Client: The target is a phytoene/squalene synthase family protein from Xanthomonadaceae: MKAAMNAPAAEDPPHQHPAQGQPAPGQPVQGQPVQEQALQDFAGKWRARWPEWSVAEVFVPRAQRGVAVAWAALQQELTDAAWGGTDALPGEAKLGWWMEELQGWRQGRRRHPLGLALQRQDAPWAALAASLPGLRDSRERPGDRGEAFDGLLPLAQACAAIDVSLFDPVPGQLPETAVPAIQSSLLEARLVLQGDAAVPLSVVARAMARPGEGAAVEWSRELLAQWPERFGATVPRRLWTALAHTRLQRGDAARPLSPWTALLAAWRGARN

The starting nanobody, numbered sequentially along the chain, is: EVQLVESGGGLVQAGGSLRLSCVASGIPFDDNFLAWYRQPPGNERDWVATIYFDKIYYADSVKGRFTVSRDNAKNTLYLQMNSLEPEDTATYYCWDGGFDIWGQGTLVTVSS

Computed backbone of the complex, before any changes:
């Protein structure tokens, strides 16, 4: 498949130099301490982007927190690749690489540091890999609301199954709202990353016919109207979905929530 | 230690050529997601090229003029830059997307 001629910008900043880790003298250059530091750097990058998670995380059982952040960081790597930047090609290439990485996890191959936390988990990583072509294709503006949701269905299904595998020790039937909750939070994340480009064509057309509040505000209203009552099957998912819902209600989804607002949203998610 | 070190930058006249190198140490090199980016003076960092496995992608602005290659035996990524233009003036960075590590950059200045 030839990549589109779009031009996304670089997603990652330089972060060399503050490597104050304590590597053992004489350790091999391919040793586990290098990968553990890189894993912590990815977790740190995710926490720095989402400071409200430090507030919400208090509701996550302590034993699950490391895996929850690693899983969230992986999802962010995937969605940033799909929806970030102005060039499509680097993101498409990164998603192609992730497909190979995730497929390799079942075969005992691991190159990405996030795999240090995630590869050993008994979760359907191959299903996540299989969902990435749809995520790649979702970069194009959807025609209407149905296409926006349907384009993310395979990804949302994989995420729901992985959530349960990681955080629910007794497997059960997923609530009917689990996949829709993930679709809704993914579409909120897309709006954050792409702005007006994320808004379906049908919504843009209606906003042009009735000038006023703008297409992105109308799309936010439609997303809120479709938002499921239950925010997810697992605690980490419900917390994230509640934060996303609250950001969207505020009308400025691009800005992180204040600590107080994040605490209230997270408490709502924990009770949900 | 994990490092990416770029070299080969310098001053060159328009129409000239340079070859940049990026040597990786402390990490596996084969099959990694590797890229070249550049930051023109006073501007944002722009994507230049990506290589992973046997696949290579180029930004439109450099396609046909720049070639990426790698030597896994030397843990080195190369960027061959031909037909250089003043607009190619920038600090060039290599990036490993698997470990999220950037080099310190090498300055390329293309004089008119």
């Amino acid at each position: 498949m030839k990549a589109a001629m779009n031009a996304p910008a670089a997603e990652d900043p330089p972060h060399q130099h503050p490597a104050q880790g304590q590597p053992a003298p004489g350790q091999p250059v391919q040793g586990q301490p290098v990968q553990e530091q890189a894993l912590q750097d990815f977790a740190g990058k995710w926490r720095a982007r989402w400071p409200e998670w430090s507030v919400a995380e208090v509701f996550v059982p302590r034993a699950q927190r490391g895996v929850a952040v690693a899983w969230a960081a992986l999802q962010q790597e995937l969605t940033d690749a799909a929806w970030g930047g102005t060039d499509a090609l680097p993101g498409e290439a990164k998603l192609g690489w992730w497909m190979e990485e995730l497929q390799g996890w079942r075969q005992g191959r691991r190159r990405h540091p996030l795999g240090l936390a995630l590869q050993r988990q008994d979760a359907p990583w191959a299903a996540l890999a299989a969902s990435l072509p749809g995520l790649r294709d979702s970069r194009e503006r959807p025609g209407d609301r149905g296409e926006a949701f349907d384009g993310l269905l395979p990804l949302a299904q994989a995420c729901a199954a992985i959530d349960v595998s990681l955080f629910d020790p007794v497997p059960g039937q997923l609530p009917e709202t689990a996949v829709p909750a993930i679709q809704s939070s993914l579409l909120e994340a897309r709006l954050v990353l792409q702005g007006d480009a994320a808004v379906p064509l049908s919504v843009v057309a209606r906003a042009m016919a009735r000038p006023g509040e703008g297409a992105a505000v109308e799309w936010s209203r439609e997303l809120l109207a479709q938002w499921p009552e239950r925010f997810g099957a697992t605690v980490p998912r419900r917390l994230w979905t509640a934060l996303a819902h609250t950001r969207l209600q505020r009308g400025d989804a691009a800005r992180p929530l204040s600590p107080w607002t994040a605490l209230l949203a997270a408490w709502r998610g924990a009770r949900n | 230690e994990v490092q990416l070190v770029e070299s080969g930058g310098g001053l060159v006249q328009a129409g000239g050529s340079l070859r940049l190198s990026c040597v990786a140490s402390g990490i596996p090199f084969d099959d990694n997601f590797l890229a070249w980016y550049r930051q023109p003076p006073g501007n944002e960092r722009d994507w230049v090229a990506t290589i992973y496995f046997d696949k290579i992608y180029y930004a439109d602005s450099v396609k046909g003029r720049f070639t990426v290659s790698r030597d896994n035996a030397k843990n080195t990524l190369y960027l061959q830059m031909n037909s250089l233009e003043p607009e190619d003036t920038a600090t060039y960075y290599c990036w490993d997307g698997g470990f999220d590590i950037w080099g310190q950059g090498t300055l390329v200045t293309v004089s008119s």

Consultant: The structures and outcomes here are all computed, and no binding has been measured.

Client: What does Y52E do in the binder's CDR2?

Consultant: It scores below the starting design. Y52 lies against the target's A93, G96 and W97, all on a helix. In a shifted pose, the glutamate still touches W97 and hydrogen-bonds to its backbone, but loses the other two residues and sits near the target's like-charged E100. The binder's F53 picks up contact with W97. The likely cost is the lost ring, with charge repulsion perhaps adding to it.

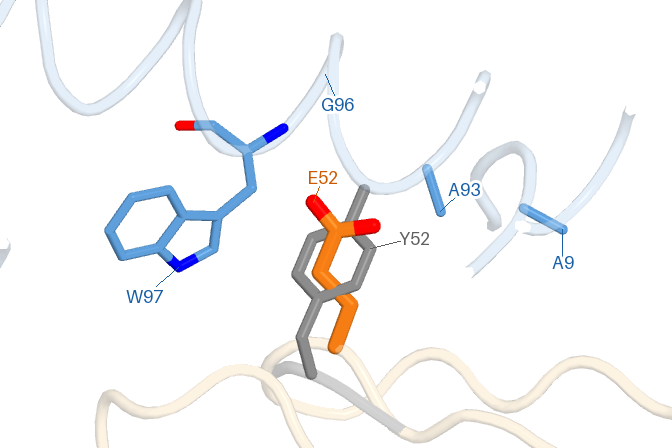
Y52E with the target's A93, G96 and W97, the old binder overlaid on the new pose; in close-ups the old side chain is gray, the new one orange and target residues blue. Dashes in these pictures mark polar contacts in a single prediction; some don't hold up in repeat predictions, and the text doesn't count them.

Client: What about F33G, in CDR1?

Consultant: That variant scores far below the starting design. F33 rests on the target's A93, K94 and W97, and with glycine there the prediction finds no reliable pose. Removing the ring probably leaves a gap over this patch, and glycine may also loosen the loop.

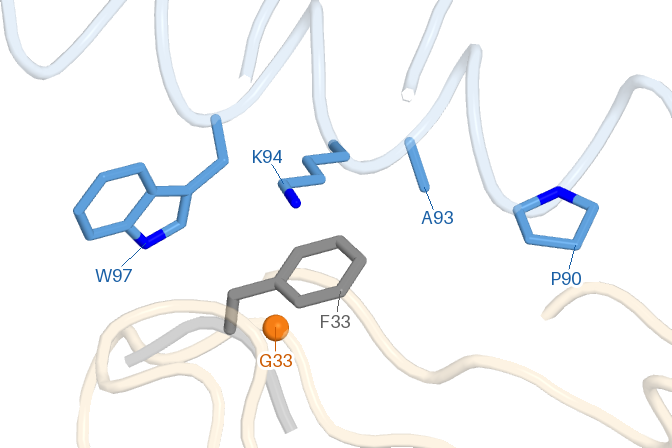
F33G with the target's P90, A93, K94 and W97.

Client: And G26S/D100S, one swap in CDR1 and one in CDR3?

Consultant: Together they score far below the start. The binder's G26 only grazes the target's V34, whereas D100 sits against the target's F42 and forms a salt bridge with K45. The variant has no dependable placement, so its new contacts are unknown. Losing the charge pair is a plausible cause, though this variant cannot separate the two swaps.

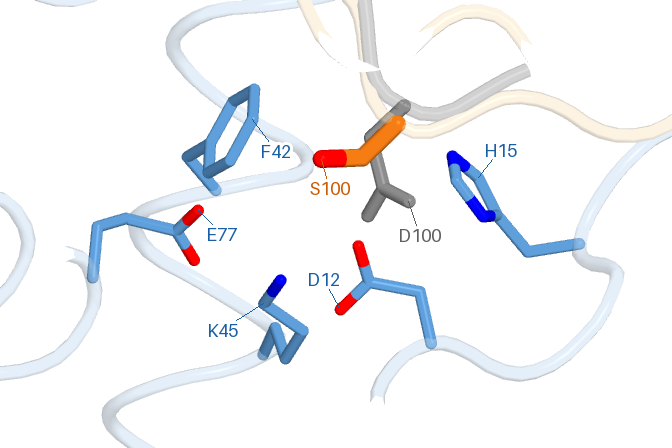
D100S near the target's F42 and K45, with the variant overlaid on the earlier design's pose.

Client: How does Y52V/I101N fare?

Consultant: It also scores far below the start, and no convincing complex emerges. Valine is much shorter than tyrosine and may fail to cover the target's A93, G96 and W97. The binder's I101, in CDR3, has no consistent target contact to lose, but asparagine could affect the loop itself. Either swap might contribute.

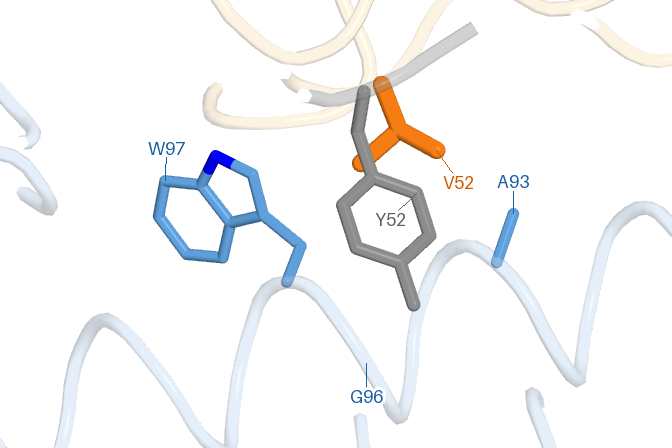
Y52V with the target's A93, G96 and W97.

Client: What happens with D100S alone?

Consultant: The variant scores far below the starting design, again without a trustworthy pose. This swap is therefore enough for a large drop without G26S. Serine is polar but uncharged, so it cannot reproduce the salt bridge to the target's K45, which suggests that the charge pair helps anchor CDR3.

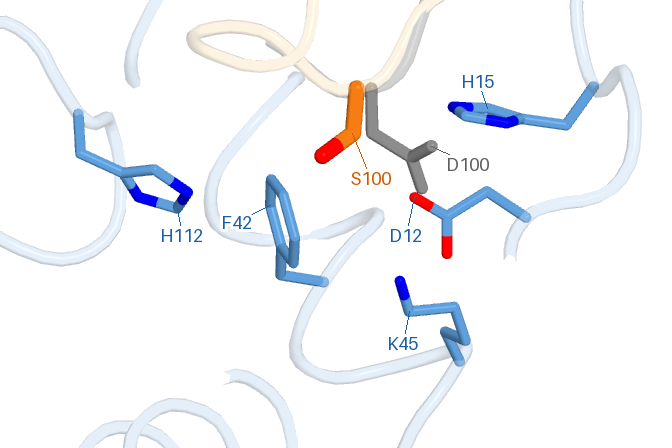
D100S near the target's F42, K45 and H112, with the variant overlaid on the earlier design's pose.

Client: And Y52I?

Consultant: Isoleucine scores far below the original tyrosine. The placement becomes too uncertain to tell what remains of the contacts with the target's A93, G96 and W97. Being hydrophobic is evidently not enough. Glycine and alanine leave the helix surface shallow, and a flat ring probably fits there, beside the tryptophan, better than a branched chain.

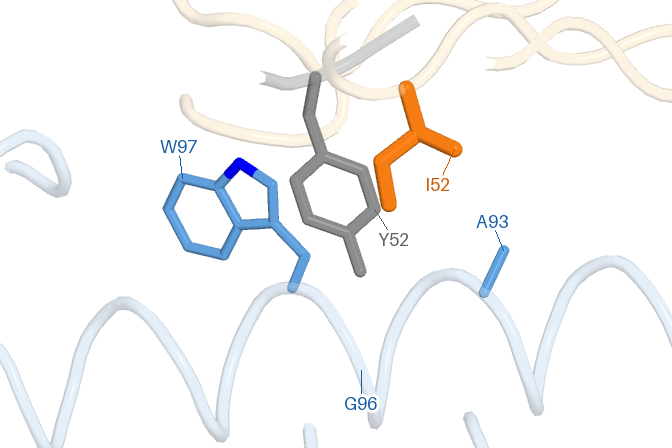
Y52I with the target's A93, G96 and W97.

Client: What does D100K give?

Consultant: A variant that scores far below the start and has no settled pose. It puts a positive charge where aspartate pairs with the target's K45. Repulsion is possible, but neutral serine also fares badly, so the missing negative charge is the simpler explanation.

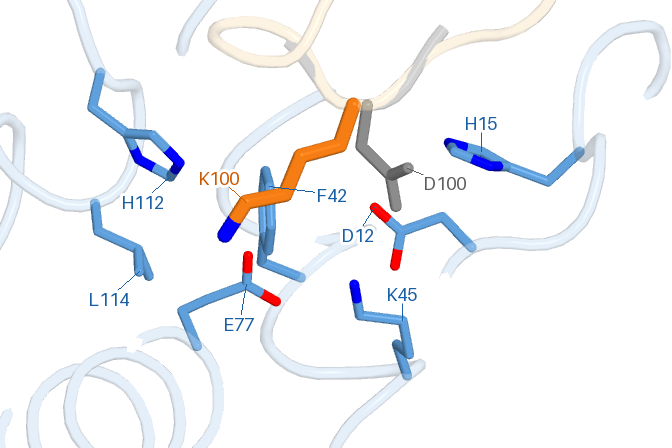
D100K near the target's F42, K45 and E77, with the variant overlaid on the earlier design's pose.

Client: How about I101S, in CDR3?

Consultant: It scores below the starting design. Neither isoleucine nor serine holds a lasting contact with the target. The pose moves, bringing the binder's F53 against the target's W97 and the binder's Y57 against the target's L89, but those gains do not explain a drop. Isoleucine may help support the loop's shape.

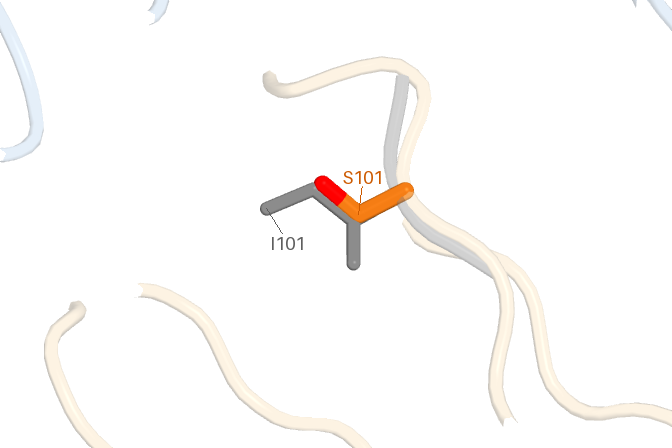
I101S with the old binder overlaid on the new pose and no target residue close enough to draw.

Client: And Y52M/Y58A, both in CDR2?

Consultant: This pair scores far below the start. Methionine keeps contact with the target's G96 and W97 but loses A93, while the binder's position 58 just brushes the target's L89 before and after. The binder shifts, and its F53 again meets the target's W97. The result fits a preference for a ring at 52, although Y58A may share responsibility.

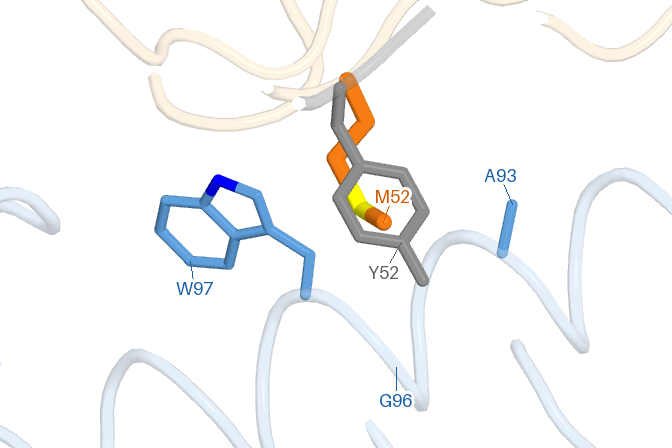
Y52M with the target's A93, G96 and W97.

Client: What about D100W?

Consultant: It scores far below the starting design, and the binder cannot be placed with confidence. Tryptophan could in principle stack on the target's F42, but it is bulky and cannot form a salt bridge with K45. Small, positive and aromatic replacements all fare badly here, pointing to a need for aspartate's charge, perhaps along with its compact shape.

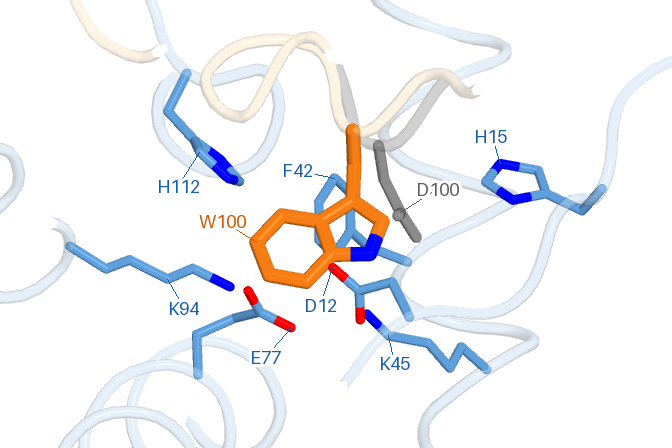
D100W near the target's F42, K45 and K94, with the variant overlaid on the earlier design's pose.

Client: How does Y57V do, in CDR2?

Consultant: It scores above the start and becomes the best design so far. Y57 touches the target's A3 and A93. Valine gives up both and, as the pose adjusts, nestles against the target's L89, a natural partner for a small hydrophobic side chain. It may let this edge of the binder seat better. The binder's F53 also gains the target's W97, but that happens in lower-scoring variants too, so it cannot be the whole reason.

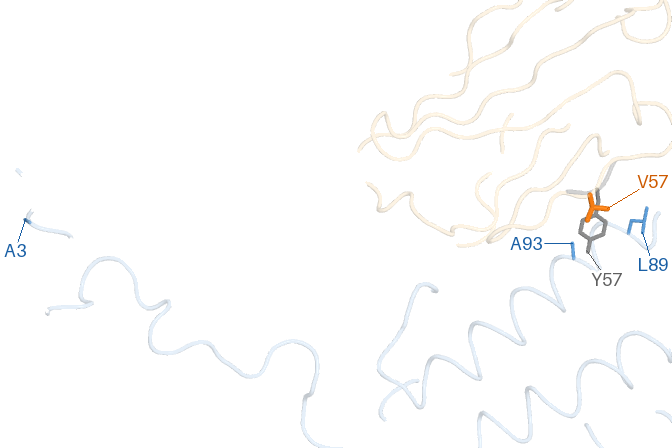
Y57V with the target's A3, L89 and A93.

Client: With Y57V kept, what does P28T/D31G do in CDR1?

Consultant: The variant scores above the best design so far and takes its place. The binder's P28 only skims the target's Q35. In the altered pose, threonine touches the target's own P28 and hydrogen-bonds with the target's loop residue Q30, through both backbone and side chain. Unlike proline, it has a backbone NH and a hydroxyl to offer.

At the binder's position 31, glycine gives up the packing and salt bridge with the target's R111 but keeps the backbone hydrogen bond to W97. That salt bridge is dispensable in this combination, though neither swap can be credited alone.

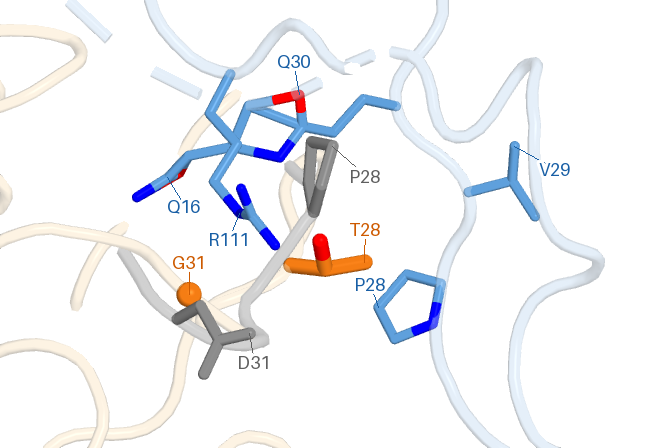
P28T/D31G with the target's P28, Q30 and R111, the old binder overlaid on the new pose.

Client: Building on that, what about G98T/F99Y in CDR3?

Consultant: These swaps score above the best design so far, so both are carried forward. The binder's G98 offers just a backbone hydrogen bond to the target's H112. Threonine preserves it and adds packing against the target's W97 and H112. F99 contacts the target's V34, Q35, A38 and P113; as the pose shifts, tyrosine keeps A38 and P113 and trades the other two for Q30.

Threonine may fill space that glycine leaves empty, and tyrosine's polar tip may suit the neighboring glutamine. The gain belongs to the pair.

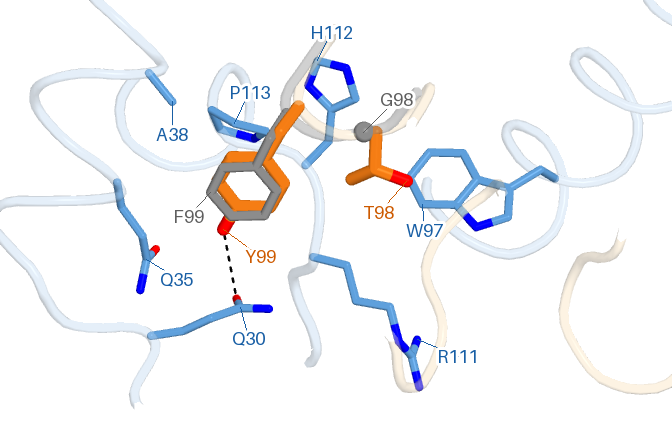
G98T/F99Y with the target's Q30, Q35, A38, W97, H112 and P113.

Client: And T28G/G97K on that design, in CDR1 and CDR3?

Consultant: The result scores far below the best design so far. Glycine at the binder's position 28 retains the backbone hydrogen bond to the target's Q30. The binder's G97 lightly touches the target's K94, while lysine, in a changed pose, only grazes F42. These small differences do not explain so large a drop. A long, positive side chain may be awkward near the target's lysines, or the swaps may disturb the loops, but neither is tested alone.

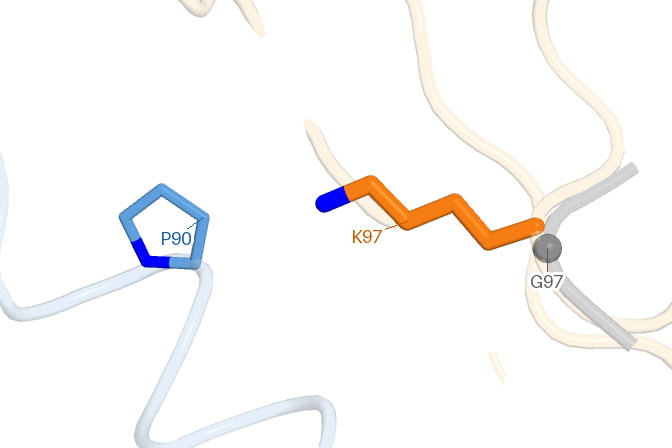
G97K with the target's P90.

Client: Which design is best overall?

Consultant: The one carrying P28T/D31G/Y57V/G98T/F99Y, which scores far above the start and has a confidently predicted interface: EVQLVESGGGLVQAGGSLRLSCVASGITFDGNFLAWYRQPPGNERDWVATIYFDKIVYADSVKGRFTVSRDNAKNTLYLQMNSLEPEDTATYYCWDGTYDIWGQGTLVTVSS

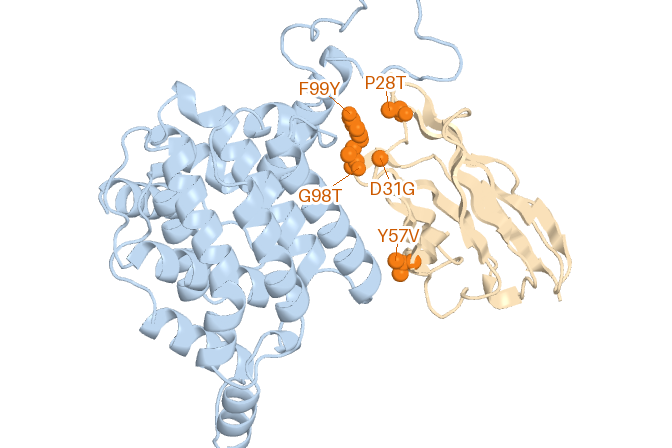
The whole final complex, with the target pale blue, the binder pale orange and side chains that differ from the start as orange spheres.

Client: What does this target want from a binder?

Consultant: The predictions favor aromatic cover for the target's helical patch around A93 and W97, supplied by the binder's F33 and Y52, with F53 alongside. They also favor aspartate at the binder's position 100, beside the target's F42 and paired with K45.

Around those anchors, they favor a small hydrophobic residue at the binder's 57, which joins framework W47 against the target's L89. The binder's T28 with G31, and T98 with Y99, are favored as pairs, making backbone hydrogen bonds to the target's Q30, W97 and H112 and packing near A38 and P113.

The predictions argue against stripping the ring from the binder's 33 or 52, removing the negative charge at 100, putting serine at 101, and combining T28G with G97K.